# Varying a nanobody against an Lcl C-terminal domain protein

The target is an Lcl C-terminal domain-containing protein from Flavobacteriaceae: MKQKLNILLAFLLLTTVNSFAQGKGDTTTKYSIGQNVPELGGIVFYLDATGKHGLVCAPQDQSTGSQWHYGAFTNTKSYDSIVGTGKANTSKIIVSQGVKPYAAKLCYDLELNGFSDWYLPSKKELSLMFSNIGRGAKSPNTNIGNFASDFYWSSTELDLNFAWAQYFLIGNIFTDLKNHECRVRAVRSF

The starting nanobody is: QVQLQESGGGLVQAGGSLRLSCAASGFDVSNYMMGWYRQAPGKEREFVAWIFVRQETAYADSVKGRFTISRDNAKNTVYLQMNSLKPEDTAVYYCARKGDREGRTRKYWGQGTQVTVSS

The predicted pose of the binder on its target:
């Protein structure tokens, strides 16, 4: 019994006009870590060298406790751990585990802020959420992502029984059994 | 049916050591994240240590290097070795197990054991 929450966000985008364009480059084109950008769907936590592309996380958790697996242990082969790999990992998990609800499925099915390409972050993508917009971030970005002091799943599989997760109170990265529950926070690339 | 029983607390002088024990029943400690929290008078309960299913450990900064969490799967028991104790370590110490399902208790707790560190 799922309600599709259609949040009609007709709010104005904010392309801020910077007043220091004279004599310097880079006046209007780039996002900042910690910036909430409605036209991207959430809070920026990673940027490439150009500042025009990166990753955003959803403004809220998709679950306060979900299993990684669908009810049985399987090898999904979603082993990639680096930036840029969480979407492919999520797809591999869905292909292997199917339509029942679990961490990756919640992200895959998410329709939020005009987007439907949300995914479960890879191990490194999750780590950047902690360090850049979680409790590991410097002021003023400390926990601007509004993460719980709790455990969060990544899409990175260790093996048949275990997947990678992170403790968002202090940042420890660890593995847990796929049938245990962690929180879920979806991300997307832009 | 999950039960956690802490023991080993007491009064100790600063610089001393104690070892806390958490005897578990109703589940196998080897299959769960187990940990310790503490609560000083007038303060919120705070994280001390976790031991993860695959034996990795995590510690609060205030205890890192002084405290060691371990477990003995044959005895179904979790330990907290506390060295170089300080008056600031005075608290009731609680054993914890991570919960296993959405909608259930996020952690199971013992009744606690008092540790008092005198200067």
């Amino acid at each position: 019994m799922k309600q599709k929450l259609n949040i009609l966000l007709a709010f104005l985008l904010l392309t801020t006009v910077n007043s220091f364009a004279q004599g310097k480059g880079d006046t209007t084109t780039k996002y900042s870590i910690g910036q909430n950008v409605p036209e991207l769907g959430g809070i920026v936590f990673y940027l490439d060298a150009t500042g025009k592309h990166g990753l955003v996380c959803a403004p809220q958790d998709q679950s306060t406790g979900s299993q990684w697996h669908y009810g049985a242990f399987t090898n999904t082969k979603s082993y990639d751990s680096i930036v840029g790999t969480g979407k492919a990992n999520t797809s591999k998990i869905i292909v292997s585990q199917g339509v029942k609800p679990y961490a990756a499925k919640l992200c895959y099915d998410l329709e939020l802020n005009g987007f439907s390409d949300w995914y479960l972050p890879s191990k490194k993508e999750l780590s950047l959420m902690f360090s850049n917009i979680g409790r590991g971030a410097k002021s003023p970005n400390t926990n601007i992502g509004n993460f719980a002091s709790d455990f969060y799943w990544s899409s990175t599989e260790l093996d048949l029984n275990f997947a990678w997760a992170q403790y968002f109170l202090i940042g420890n990265i660890f593995t847990d059994l796929k049938n245990h529950e962690c929180r879920v926070r979806a991300v997307r690339s832009f | 049916q999950v039960q956690l029983q802490e023991s080993g607390g007491g009064l100790v002088q600063a610089g001393g050591s104690l070892r806390l024990s958490c005897a578990a029943s109703g589940f196998d400690v080897s299959n769960y994240m187990m940990g310790w929290y503490r609560q000083a008078p007038g303060k919120e309960r705070e994280f001390v240590a976790w031991i993860f299913v695959r034996q990795e450990t995590a510690y609060a900064d205030s205890v890192k290097g002084r405290f060691t969490i371990s477990r003995d799967n044959a005895k179904n028991t979790v330990y907290l070795q506390m060295n170089s104790l300080k008056p600031e370590d005075t608290a009731v110490y609680y054993c914890a197990r991570k919960g296993d399902r959405e909608g259930r208790t996020r952690k199971y707790w013992g009744q606690g054991t008092q540790v008092t560190v005198s200067s």

The site centers on target strands bearing the aromatic residues Phe151, Phe162, Tyr167 and Phe174, with polar Asn172, Thr175 and Asp176 alongside. The binder covers these rings largely with CDR2, while CDR1 and CDR3 reach the target loop holding His180 and Glu181. Numbering is sequential along each chain and follows no antibody scheme.

All structures and binding effects here are model predictions, so experiments might disagree. Each variant is compared with the incumbent, the best design so far.

## 1. F52V/E56L

Under F52V/E56L, predicted affinity moves downward. In the starting CDR2, Phe52 rests against target Phe174, and Glu56 grazes target Thr175. The variant has no reliable pose. Losing the ring contact may hurt, but the two changes cannot be separated here.

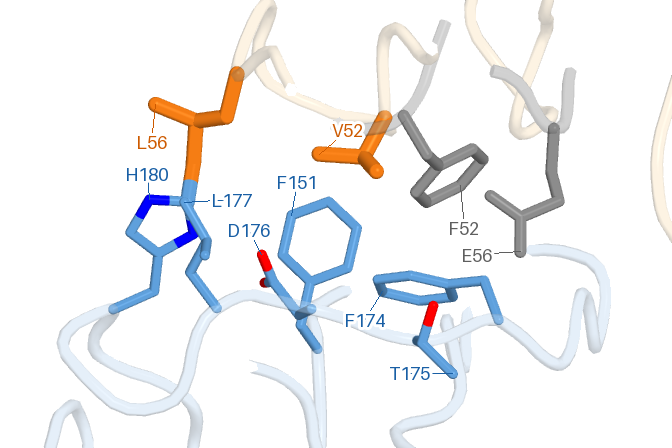
F52V/E56L, with old side chains in gray, new ones in orange, and target residues, including Phe174 and Thr175, in blue. These views use one predicted model apiece and draw its polar contacts as dashes; a bond that most other predictions lack is treated as absent in the text.

## 2. A58L

The computed binding outcome for A58L, relative to the incumbent, is a loss. Ala58 of CDR2 sits against target Asn172. The leucine version cannot be placed with confidence, but a plausible inference is that this spot has little room for a larger side chain.

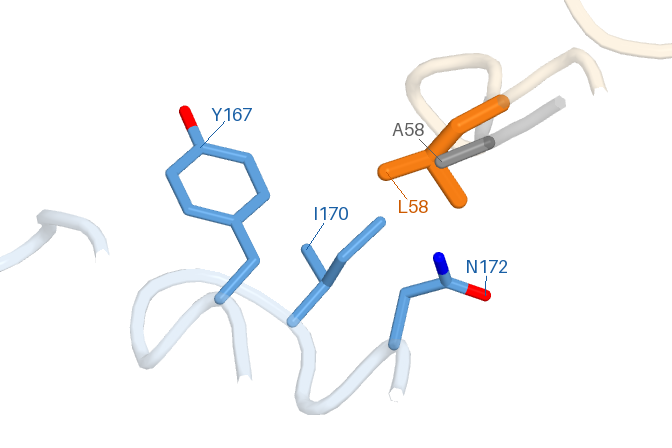
A58L beside target Tyr167, Ile170 and Asn172.

## 3. F52I/K98Y

According to the model, F52I/K98Y likely diminishes binding. Lys98 of CDR3 lies against target Phe151, forms a salt bridge with target Asp176 and hydrogen-bonds to the backbone of target Glu181. This flexible cation and the binder's Phe52 ring are removed together, and no dependable pose shows which matters more.

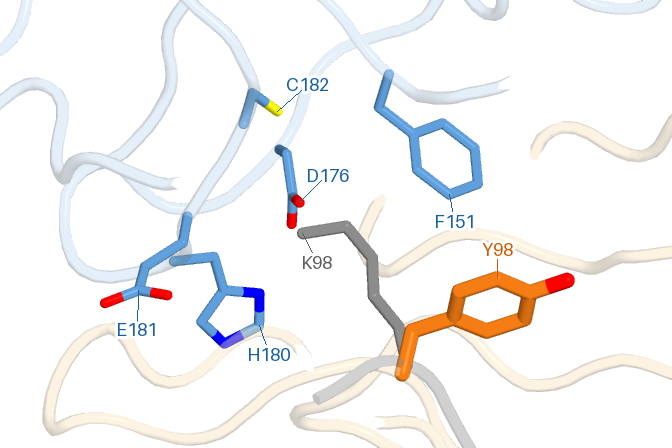
K98Y, laid onto the earlier design's pose, near target Phe151, Asp176 and Glu181.

## 4. M33I/R54D

Under M33I/R54D, modelled affinity hardly moves, so the incumbent stays. In CDR1, Ile33 keeps methionine's contacts with target Phe151 and Phe174. In CDR2, Asp54 trades arginine's packing against target Leu158 and Phe162 for contact with target Phe174 and hydrogen bonds to Thr175. Binder Phe52 also gains contact with target Tyr167. These gains and losses may cancel.

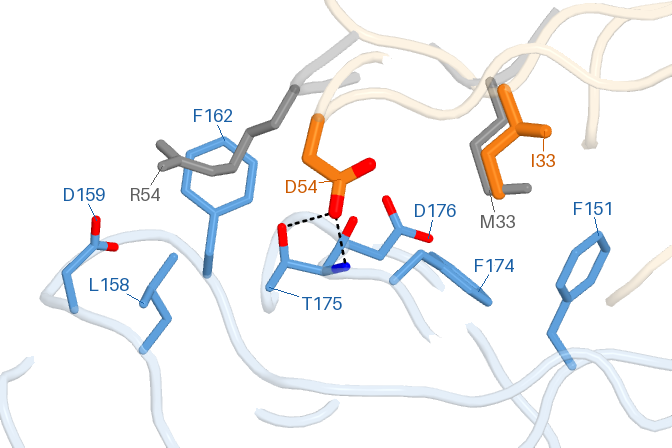
M33I/R54D among target Phe151, Leu158, Phe162, Phe174 and Thr175.

## 5. T57K

For T57K, the predicted outcome is a wash, and the change is not kept. Either side chain at this CDR2 position only brushes target Asn172, so the added charge appears to find no partner.

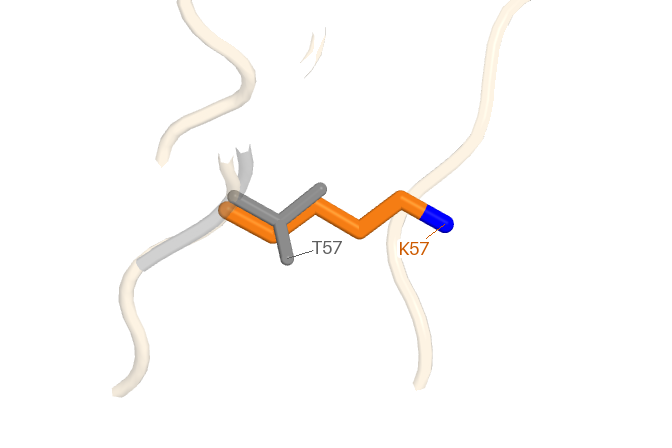
T57K, with no target residue close enough to be drawn.

## 6. M33F

The model suggests that M33F has little effect on binding. The new CDR1 ring still meets target Phe151 and Phe174 and also reaches Asp176. A carboxylate offers a nonpolar ring little, which may be why the extra contact brings no benefit. The incumbent stands.

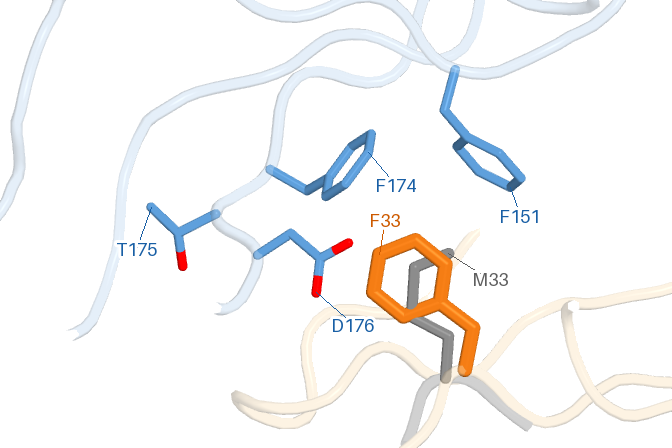
M33F near target Phe151, Phe174 and Asp176.

## 7. E102S

Under E102S, predicted affinity moves upward, and this variant becomes the incumbent. Glu102 of CDR3 hydrogen-bonds to target Ser63 and leans on target Gly65. Serine gives up both contacts here but keeps the backbone hydrogen bond to target Glu181. The contacts do not explain the gain, though a small neutral side chain may cost less to withdraw from water.

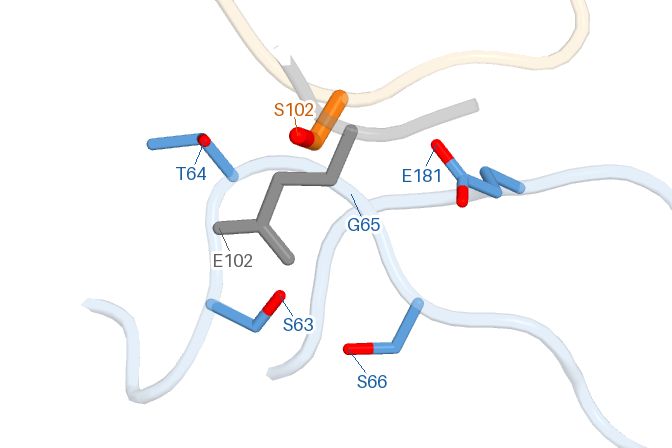
E102S beside target Ser63, Gly65 and Glu181.

## 8. W50V/G103H

Against the new incumbent, the computed result for W50V/G103H is a loss. Trp50 of CDR2 spans target Phe151 and Tyr167, while Gly103 of CDR3 just reaches target Thr64. No trustworthy pose emerges. Valine probably cannot cover both rings, although replacing a flexible glycine could also hurt.

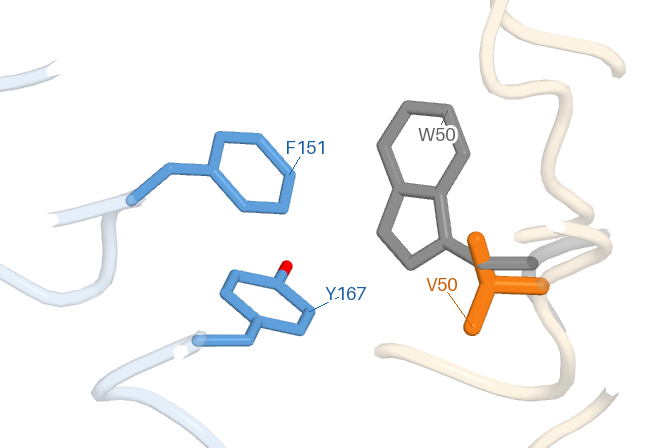
W50V with target Phe151 and Tyr167.

## 9. R54V/K98Y

By the model's account, R54V/K98Y likely diminishes binding greatly. Valine lacks the reach of binder Arg54 toward target Leu158 and Phe162, and tyrosine lacks the charge that binder Lys98 offers target Asp176. The pose is uncertain. Both variants containing K98Y lose, but neither isolates it.

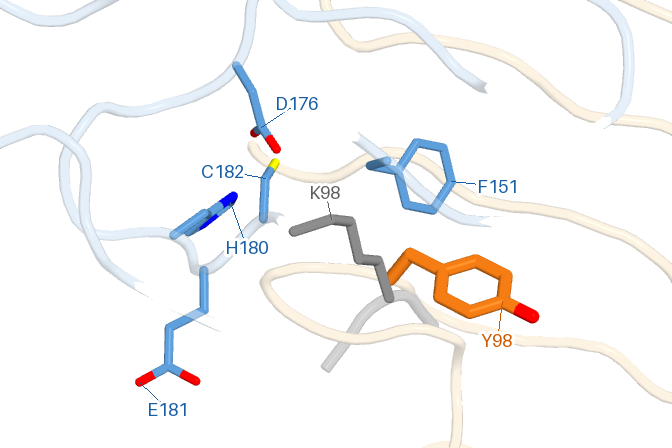
K98Y near target Phe151, Asp176, His180 and Glu181.

## 10. M33I

With M33I alone, expected affinity rises, and the change joins E102S in the incumbent. Binder residue 33 touches target Phe151 and Phe174 before and after. With the partners unchanged, one inference is that branched isoleucine fits these rings with less freedom to lose than methionine. Its effect in variant 4 may be masked by R54D, though that background also lacks E102S.

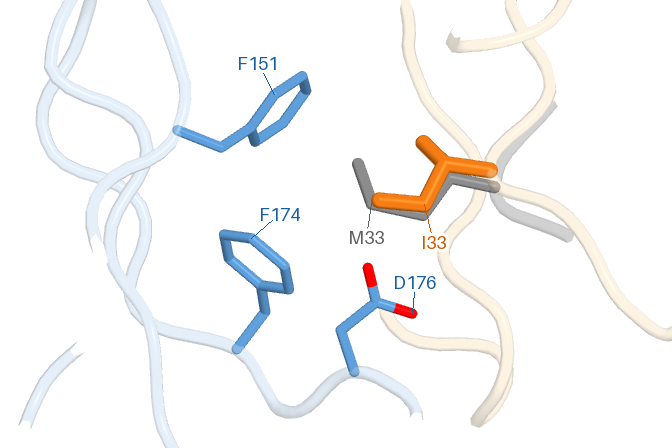
M33I beside target Phe151, Phe174 and Asp176.

## 11. R54D/D100T

The modelled outcome for R54D/D100T is a loss. Binder Asp54 engages target Thr175, to which the incumbent's arginine already hydrogen-bonds, and abandons target Leu158 and Phe162. In CDR3, Asp100 only skims target Glu181, whereas Thr100 rests on target His180.

Elsewhere, binder Val53 gains target Leu177, binder Lys98 loses its salt bridge, and binder Arg106 no longer sits near the like charge of target Arg183. The missing packing at position 54 is one plausible cost among these shifts.

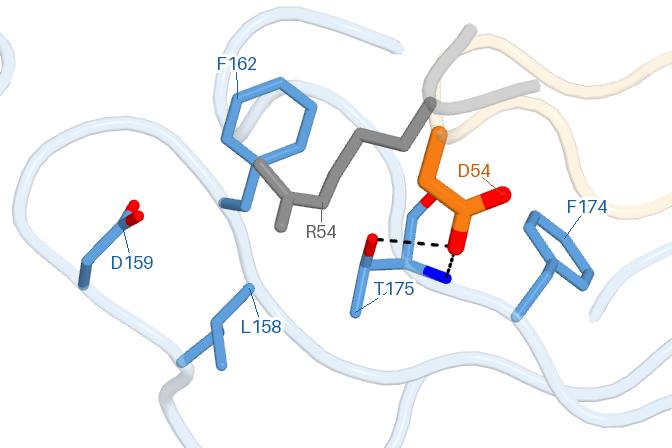
R54D near target Leu158, Phe162 and Thr175.

## 12. D100T/K107Y

From what the model says, D100T/K107Y likely enhances binding, and both CDR3 changes are carried forward. Thr100 again meets target His180, and Tyr107 grazes target Ser149, where lysine has no steady contact. Once more, binder Val53 gains target Leu177 and binder Lys98 loses its salt bridge.

Neither change can take sole credit. Because these shifts around Thr100 also appear in variant 11, suspicion for that loss falls on R54D.

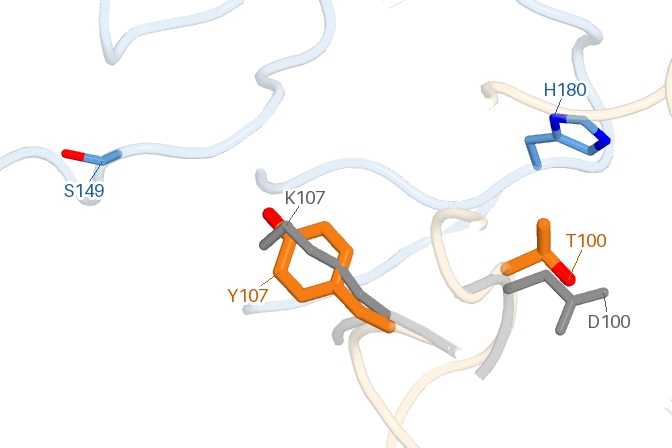
D100T/K107Y with target Ser149 and His180.

## 13. A58V

Under A58V, computed affinity falls. The binder's valine keeps alanine's contact with target Asn172 and adds target Ile170, and the salt bridge from binder Lys98 to target Asp176 returns. These added contacts do not explain a loss, but together with A58L the result suggests crowding.

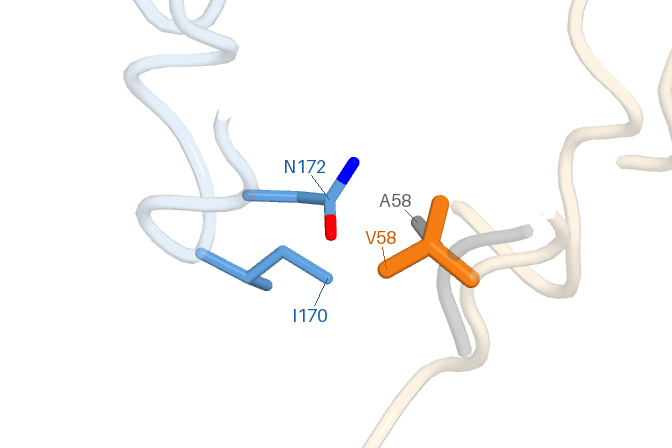
A58V beside target Ile170 and Asn172.

## 14. E56H/A58Q

For E56H/A58Q, the predicted outcome is a large loss. In the incumbent, Glu56 hydrogen-bonds to both the backbone and the side chain of target Thr175. Histidine may fail to reproduce those bonds, while glutamine adds bulk by target Asn172. Without a reliable pose, both explanations remain tentative.

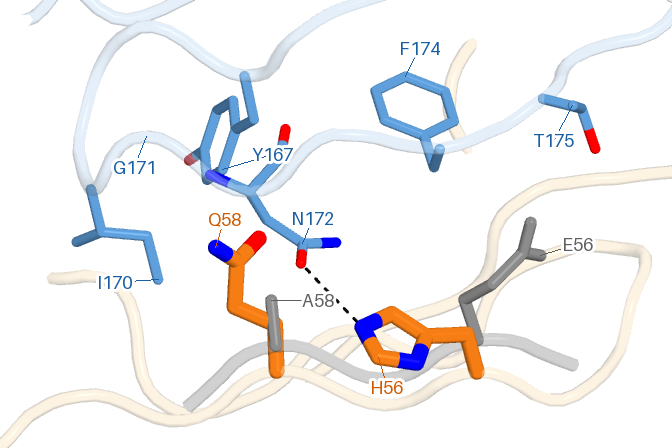
E56H/A58Q near target Ile170, Asn172, Phe174 and Thr175.

## 15. R54S/A58V

The model indicates that R54S/A58V likely weakens binding sharply, and it yields no convincing pose. A58V alone costs less against the same incumbent, which suggests that R54S adds harm. Serine is probably too short to replace binder Arg54 against target Leu158 and Phe162.

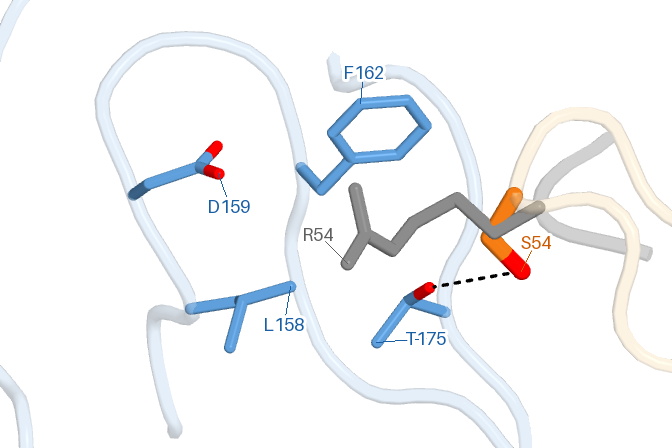
R54S near target Leu158, Phe162 and Thr175.

## 16. F52V

Under F52V, predicted affinity drops. The incumbent's Phe52 contacts target Phe151 and Phe174, whereas valine reaches only Phe174. Binder Trp50 picks up target Asn172 and Phe174 but loses its hydrogen bond to target Tyr167, and binder Arg106 parts from target Arg183. The ring at position 52 appears valuable, consistent with variants 1 and 3.

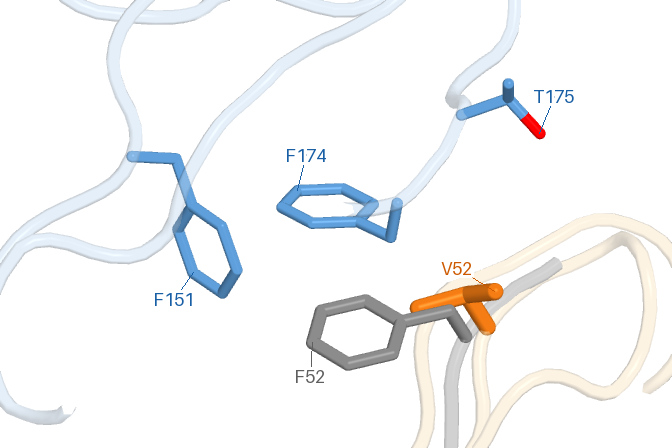
F52V beside target Phe151, Phe174 and Thr175.

## The resulting design and what the target wants

The best design carries M33I/D100T/E102S/K107Y: QVQLQESGGGLVQAGGSLRLSCAASGFDVSNYIMGWYRQAPGKEREFVAWIFVRQETAYADSVKGRFTISRDNAKNTVYLQMNSLKPEDTAVYYCARKGTRSGRTRYYWGQGTQVTVSS

It is predicted to bind far better than the start, with moderate confidence in the modelled interface.

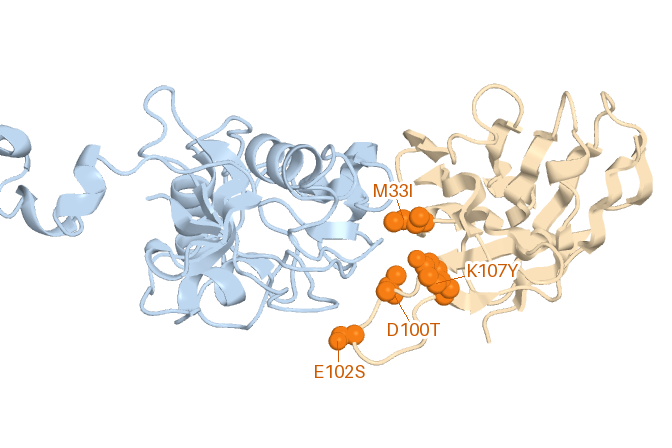
The final complex, with the target in pale blue, the binder in pale orange and side chains that differ from the start as orange spheres.

The predictions favor hydrophobic cover for the target's strands. Binder Phe47, Trp50 and Phe52 supply rings against target Tyr167, Phe151 and Phe174, and isoleucine suits binder position 33 better than methionine. Around this core, they favor retaining the binder's long Arg54 against target Leu158 and Phe162, its hydrogen-bonding Glu56 at target Thr175, and its small Ala58 beside target Asn172.

In CDR3, they favor small, neutral Ser102 and the pair Thr100 and Tyr107. Binder Lys98 stays against target Phe151, although its salt bridge appears dispensable. They argue against enlarging binder residue 58 or removing the ring at 52 and, from combined changes only, against shortening 50 or 54 or placing tyrosine at 98.